A minibinder against a DUF2089 domain-containing protein from Aerococcus

The surface covered by the binder was a largely helical face of the target, a DUF2089 domain-containing protein from Aerococcus, where aliphatic and aromatic side chains lay among several charged ones. The binder had 78 residues. All structures and outcomes here came from computational prediction, and none was confirmed by experiment.

Target sequence: MYWFHYLTIEERKFLKIFILSAGSIKKTSKAYYQSYKKTRKMLDQIIQKIHYFETEDYDYLVMELKDLHQAEDISDTVLRRLLDVHQKYNCS

Starting binder: NNAANALLDDDNLTEEERDRLRQEIVWLLRQVIPAAAELMRETSSRGARADLRELYDASRPLLPRGEREGRAYRAAQQ

Modelled complex:
């Protein structure tokens, strides 16, 4: 579920408020003091972003590897080796 | 006219567009629920886990009745 880590802080706040508003764009727009249309666009952009990450599995892998390295779960050597293999198959 | 902007946003949806929006929201919930569950399992912070639990608990009831599986409460209520 790496897409969550790719959302900005503002996108995460929006998503939480939207869900706490029972999935209502109208209630969410009131919380943000903005129009329904602008709120719908923000929701659509987040959905498109998540959908993009679901279709780009190797991008998920790169970001998870970086998250694991930042958490010190994998070494620099392991990260570099896996990224090198991944890049060779992606960039040709 | 500020009221006109709010009304236009609400009045622009046909029934078909409203159904598509509902399907997109259901799809989004299907992504959020497993993400929250997995992140709760992985986080060591009690505060972060509580936030993720709130998100998870708020997300599940929003799924359509058929999506929740086994929600026969209407038949059992009466």
């Amino acid at each position: 579920m790496y897409w969550f880590h790719y959302l900005t802080i503002e996108e995460r706040k929006f998503l939480k408020i939207f869900i706490l508003s029972a999935g209502s764009i109208k209630k969410t727009s009131k919380a943000y003091y903005q129009s329904y249309k602008k709120t719908r666009k923000m929701l659509d952009q987040i959905i498109q972003k998540i959908h993009y990450f679901e279709t780009e599995d190797y991008d998920y892998l790169v970001m998870e590897l970086k998250d694991l390295h930042q958490a010190e779960d994998i070494s620099d050597t392991v990260l570099r080796r896996l990224l090198d293999v991944h890049q060779k198959y992606n960039c040709s | 006219n500020n009221a006109a902007n709010a009304l236009l946003d609400d009045d622009n949806l046909t029934e078909e567009e409203r159904d598509r929006l509902r399907q997109e929201i259901v799809w989004l919930l299907r992504q959020v629920i497993p993400a929250a569950a997995e992140l709760m399992r992985e986080t060591s912070s009690r505060g972060a886990r509580a936030d993720l639990r709130e998100l998870y608990d708020a997300s599940r009831p929003l799924l359509p009745r058929g999506e929740r599986e086994g929600r026969a409460y209407r038949a059992a209520q009466q």

At the start, the binder's second helix laid I25, L28 and V32 over target L15, F18 and I19, with W27 against target I47, I50 and H51. From the third helix, binder D51 and E54 both formed salt bridges with target K16. Each round changed the best binder so far, called the baseline. Residues below belong to the binder unless marked as the target's.

1. The first round changed N to P at position 2, L to I at position 7 and D to F at position 51. Only D51 had a steady partner, target K16. The binder ended up with better predicted binding and became the baseline. F51 lay against target F4, R12 and K16, while L29 and L52 gained contacts with target I19 and F4, respectively. Covering a ring and the hydrocarbon stems of two basic residues probably outweighed the lost salt bridge, though that change was not tested alone.

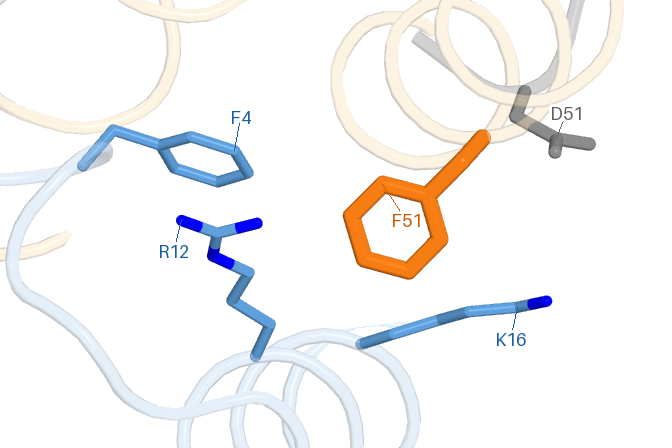
D to F at position 51, with the old side chain gray, the new one orange and target F4, R12 and K16 blue. Each close-up shows one of several predicted models, with close polar atoms joined by dashes; some don't hold up in repeat predictions, and the text doesn't count them.

2. Next came D to N at position 11, I to N at position 25 and L to A at position 39. D11 had grazed target K26, I25 had rested on target F18, and L39 on target F4. Against the baseline, predicted binding was judged far worse. The binder could not be placed reliably, perhaps because two hydrophobic contacts along one helix were weakened together.

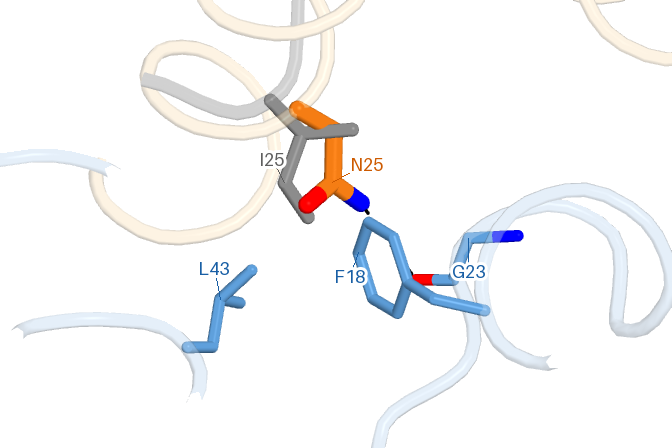
I to N at position 25, beside target F18, G23 and L43.

3. This round changed V to R at position 32, L to Q at position 39 and E to D at position 54. V32 had touched target L15 and I19, L39 target F4, and E54 target K16 and L20. The model estimated that binding was greatly diminished, and it gave no trustworthy arrangement. An arginine among aliphatic side chains was a plausible cause, since burying charge is costly.

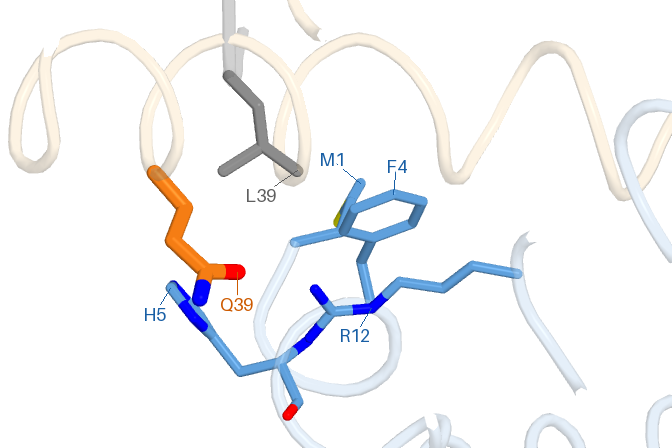
L to Q at position 39, overlaid on the baseline pose near target M1, F4, H5 and R12.

4. The second helix received W to T at position 27, L to F at position 28 and A to M at position 35. W27 had covered target I47, I50 and H51, L28 target L15, F18 and I47, and A35 target M1 and W3. The variant ranked far below the baseline for predicted binding. No dependable complex emerged. Shrinking one side chain while enlarging two may have spoiled the helix's fit.

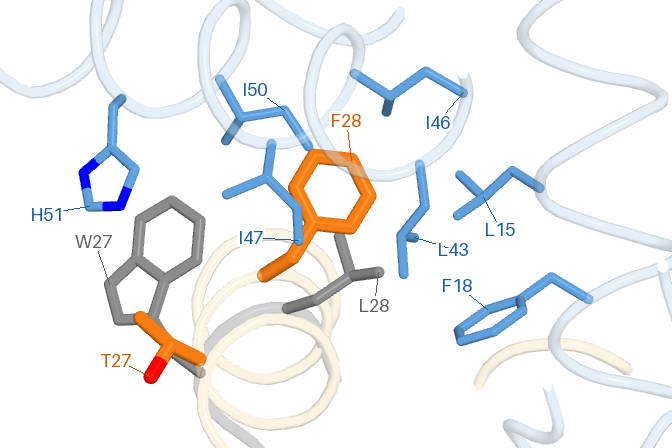
L to F at position 28 and W to T at position 27, overlaid on the baseline pose near target L15, F18, I47, I50 and H51.

5. The changes were I to L at position 25, E to V at position 54 and S to Y at position 59. I25 had met target F18, E54 target K16 and L20, and S59 had just reached target I19. The variant showed sharply reduced binding in the prediction. Its placement was uncertain, leaving no contacts to distinguish a lost interaction from crowding by the tyrosine.

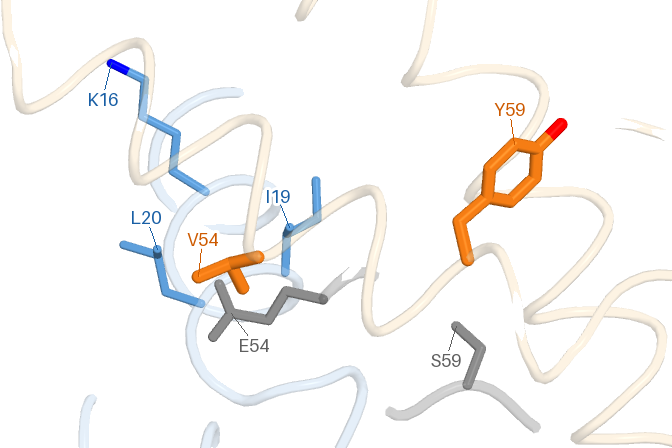
E to V at position 54 and S to Y at position 59, with target K16, I19 and L20.

6. This round combined L to A at position 13, E to S at position 24 and A to M at position 58. L13 had brushed target R40, E24 had leaned on target I47, and A58 had skimmed target I19 and L20. Modelled binding ended up far worse. M58 settled on target L20 and I25 reached target L43, but A13 had no steady partner, S24 scarcely met target I47, and L29 left target I19. The methionine may have shifted how the helices sat.

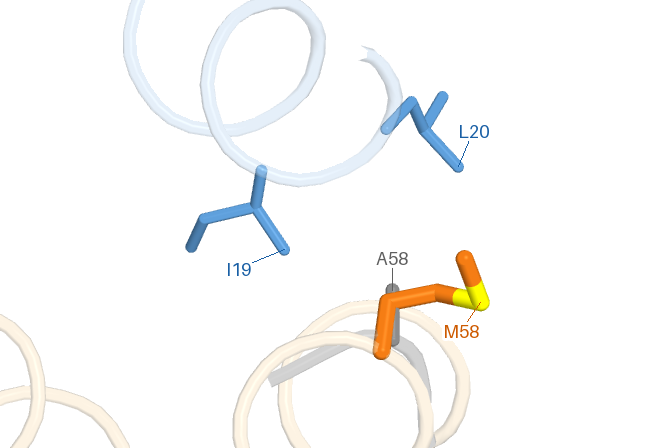
A to M at position 58, beside target I19 and L20.

7. Next were Q to K at position 31, E to F at position 38 and F to W at position 51. Q31 had touched target W3 and I50, E38 had grazed target M1, and F51 had covered target F4, R12 and K16. Predicted binding was judged far better, and all three changes entered the baseline. K31 kept both neighbours and added a salt bridge to target E54, while F38 rested on target M1. W51 retained the phenylalanine's contacts and added a backbone hydrogen bond with target K16. Elsewhere, E24 paired with target R40. Adding polar bonds while keeping nonpolar contact probably helped, though no single change could be credited.

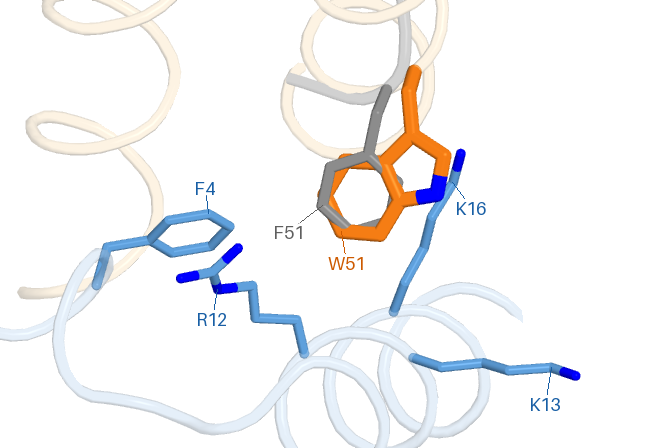
F to W at position 51, among target F4, R12, K13 and K16.

8. The new baseline received L to F at position 13, L to F at position 21 and L to A at position 62. L13 had brushed target Y36, L21 had touched target I25, and L62 target I19 and A22. The model estimated a large loss of binding. F13 still only brushed its neighbour, and F21 added target R40 and L43, but A62 lost contact. D10, E54 and L55 also parted from target Y36, L20 and I19, respectively. Shortening L62 may have loosened the third helix.

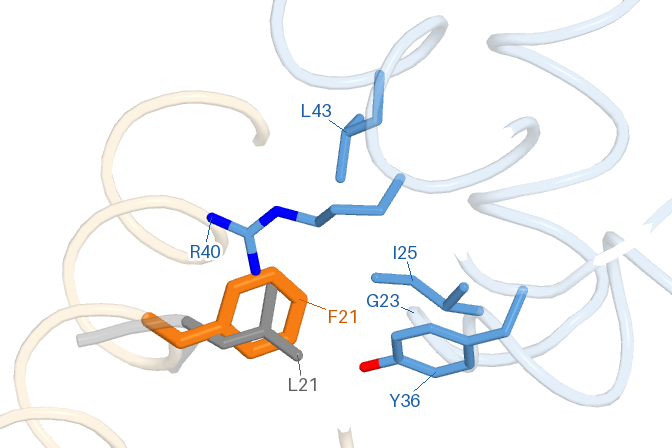
L to F at position 21, near target I25, Y36, R40 and L43.

9. This round changed A to E at position 3, D to S at position 10 and E to Q at position 42. Only D10 had a steady contact, including a hydrogen bond, with target Y36. The variant ranked about level for predicted binding and was not kept. None of the new residues held the target, and L52 left target F4, suggesting that the loop's hydrogen bond contributed little.

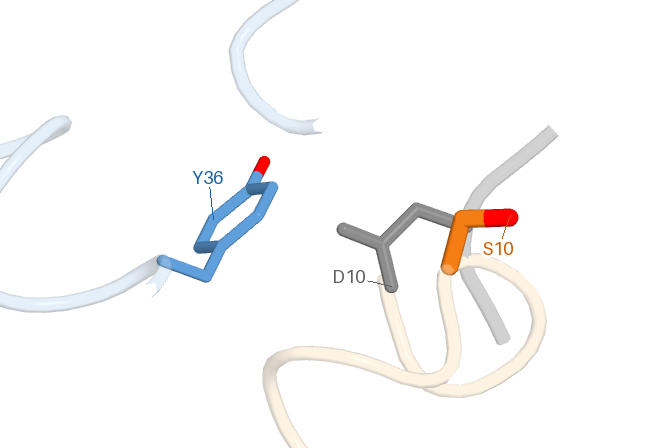
D to S at position 10, beside target Y36.

10. Then came L to Q at position 8, D to M at position 10 and E to Y at position 54. L8 had lain against target S24 and K27, D10 against target Y36, and E54 against target K16 and L20. The variant showed greatly reduced computed binding and had no reliable placement. Since D10 had just proved replaceable, suspicion fell more on the other changes, although methionine there was otherwise untested.

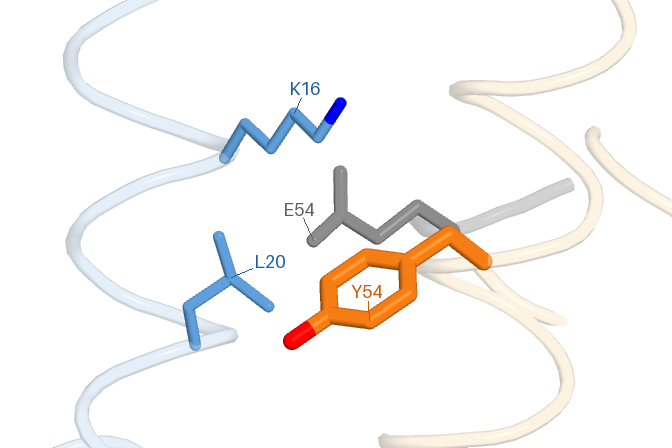
E to Y at position 54, overlaid on the baseline pose beside target K16 and L20.

11. The changes were A to E at position 6, L to G at position 8 and E to T at position 24. A6 had grazed target A22, L8 had met target S24 and K27, and E24 had paired with target R40 close to target D44. Predicted binding ended up about as before, and the baseline stayed. E6 remained peripheral, G8 made a hydrogen bond between its backbone and that of target A22, and T24 touched target I47. These contacts, or relief of repulsion from target D44, may have offset the losses.

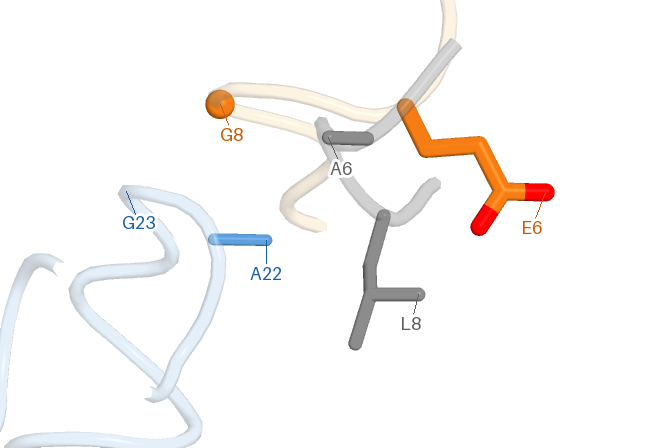
L to G at position 8 and A to E at position 6 near target A22 and G23, with the old binder overlaid on the new pose.

12. This round made I to K at position 7, A to L at position 35 and W to F at position 51. I7 had skimmed target A22 and G23, A35 had met target M1 and W3, and W51 target F4, R12 and K16. Computed binding was judged far worse than the baseline's. F51 lacked the hydrogen bond and the contact with target R12, L35 traded target M1 for F4, and K7 had no steady partner. K31 left target I50, though L21 gained target R40. Either the smaller ring or extra bulk at position 35 could have been responsible.

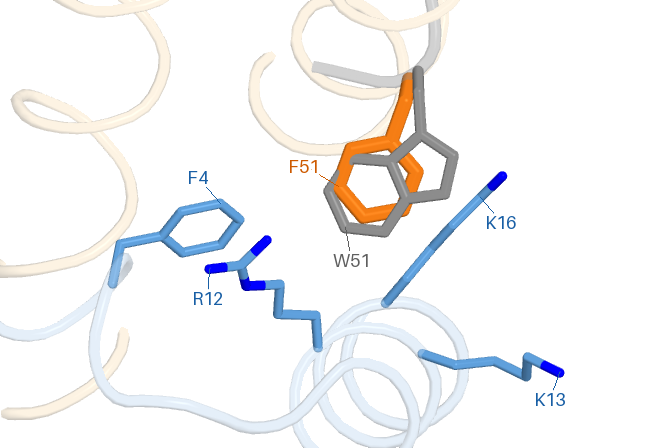
W to F at position 51, among target F4, R12, K13 and K16.

13. Next came A to L at position 6, L to Q at position 8 and W to A at position 51. A6 had been near target A22, L8 on target S24 and K27, and W51 across target F4, R12 and K16. The model estimated much weaker binding. L6 stayed marginal, Q8 lost contact and A51 hardly reached target K16, although L21 gained target R40. Removing the indole seemed the likeliest cause.

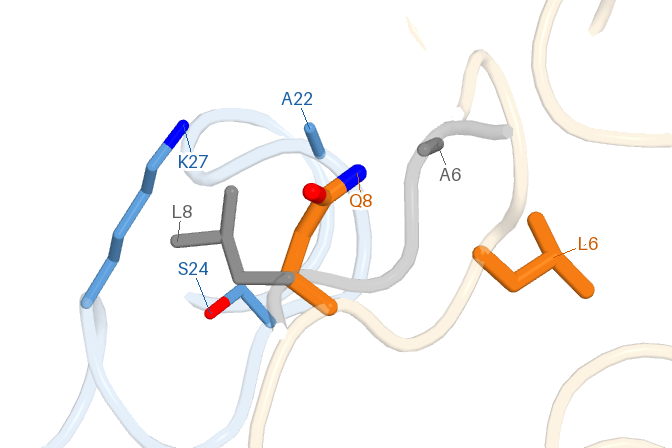
L to Q at position 8 and A to L at position 6, with target A22, S24 and K27.

14. The changes were A to V at position 6, A to F at position 35 and E to Y at position 54. A6 had brushed target A22, A35 had sat against target M1 and W3, and E54 against target K16 and L20. The variant ranked far lower for predicted binding, with no convincing pose. Each enlargement of A35 had now accompanied a large loss, suggesting limited room, but Y54 had also appeared in an earlier loss.

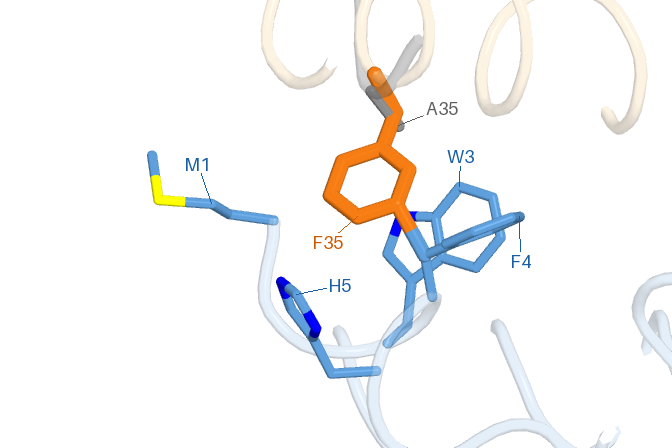
A to F at position 35, beside target M1, W3, F4 and H5.

15. This round combined A to M at position 6, L to Y at position 13 and E to K at position 54. A6 and L13 had lightly touched target A22 and Y36, respectively, and E54 had paired with target K16 while touching target L20. The variant showed essentially unchanged predicted binding and was not carried forward. M6 stayed peripheral, Y13 hydrogen-bonded to target Y36 and R40, and K54 kept both neighbours without the salt bridge. W51 lost its hydrogen bond, and L52 left target F4. A long, flexible stem may have mattered more than charge at position 54, or Y13 may have compensated.

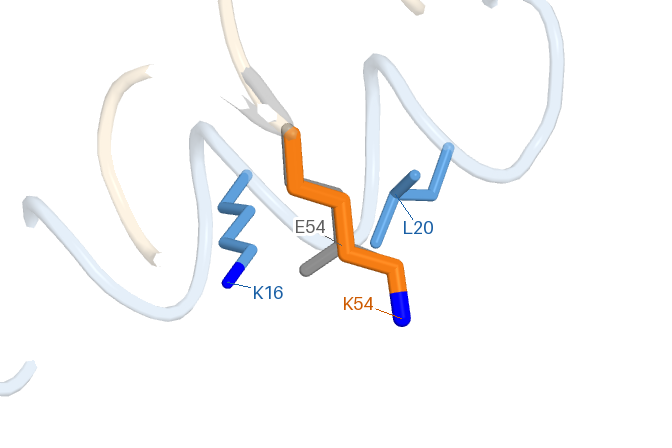
E to K at position 54, beside target K16 and L20.

16. Next were L to V at position 8, L to F at position 21 and W to Y at position 27. L8 had touched target S24 and K27, L21 target I25, and W27 target I47, I50 and H51. Modelled binding ended up about the same, leaving the baseline in place. V8 lost contact, F21 spread over target F18, I25, R40 and L43, and Y27 kept the tryptophan's neighbours while hydrogen-bonding to target H51. Another aromatic apparently served at position 27, and tolerance of F21 pointed further toward A62 in round 8.

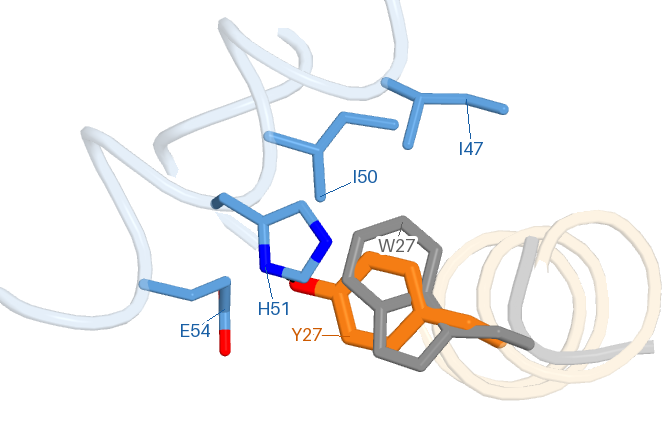
W to Y at position 27, with target I47, I50, H51 and E54.

17. This round changed E to P at position 24, K to Q at position 31 and W to D at position 51. E24 and K31 had formed salt bridges with target R40 and E54, respectively, and W51 had covered target F4, R12 and K16. Predicted binding was judged far worse. P24 touched target I47, Q31 met target W3 and E54 without a salt bridge, and D51 only paired with target K16. Binder L52 and E54 lost packing, while E17, L21 and W27 gained contacts. Losing the aromatic cover probably hurt, and proline may have strained the helix.

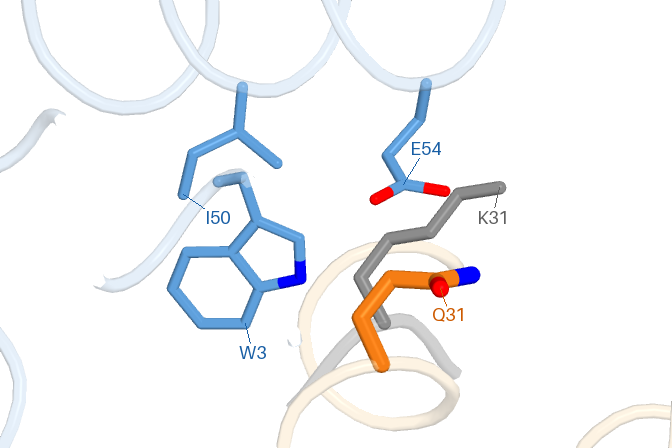
K to Q at position 31, beside target W3, I50 and E54.

18. The changes were L to I at position 21, E to Q at position 24 and L to W at position 62. L21 had touched target I25, E24 target R40, and L62 target I19 and A22. The model estimated that binding fell steeply, and it could not position the binder with confidence. Tryptophan may have been too large at position 62, but there were no contacts to confirm this.

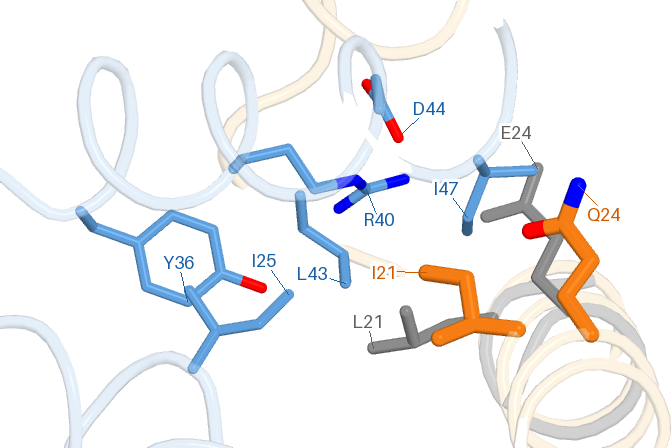
L to I at position 21 and E to Q at position 24, near target I25, R40, D44 and I47.

The best design was the one from round 7, with far better predicted binding than the start. It carried P2 and I7 from round 1, together with K31, F38 and W51.

Final binder: NPAANAILDDDNLTEEERDRLRQEIVWLLRKVIPAAAFLMRETSSRGARAWLRELYDASRPLLPRGEREGRAYRAAQQ

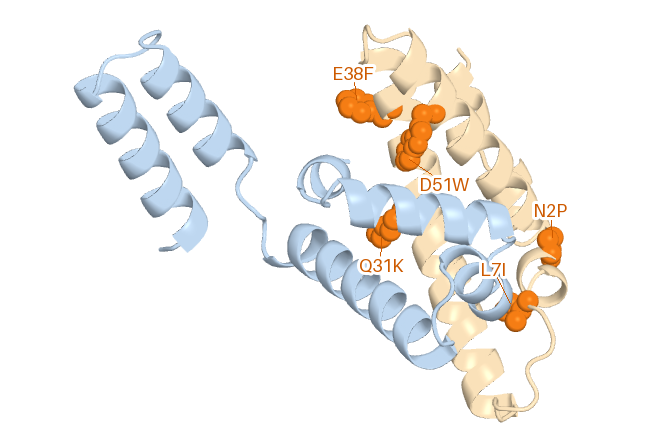
The final complex, with the target pale blue, the binder pale orange and side chains that differ from the start as orange spheres.

The predictions favored a hydrophobic face on the second helix, with I25, L28, L29 and V32 over target L15, F18 and I19, and L39 on target F4 and H5. Beside these, they favored an aromatic at position 27, either W or Y, and a small residue at position 35. K31, paired with target E54, and F38, resting on target M1, shared in the largest gain. On the third helix, the most consistent preference was for a large aromatic at position 51, best of all tryptophan, against target F4, R12 and K16. A long, flexible E or K suited position 54, and leucine suited position 62.

The predictions disfavored variants that put polar or charged residues on the hydrophobic face, enlarged A35, shrank W51, or made position 62 much smaller or larger. Contacts from loop positions 8 and 10 and the salt bridge from position 24 looked more negotiable. Because changes always came in groups, each of these preferences remained an inference.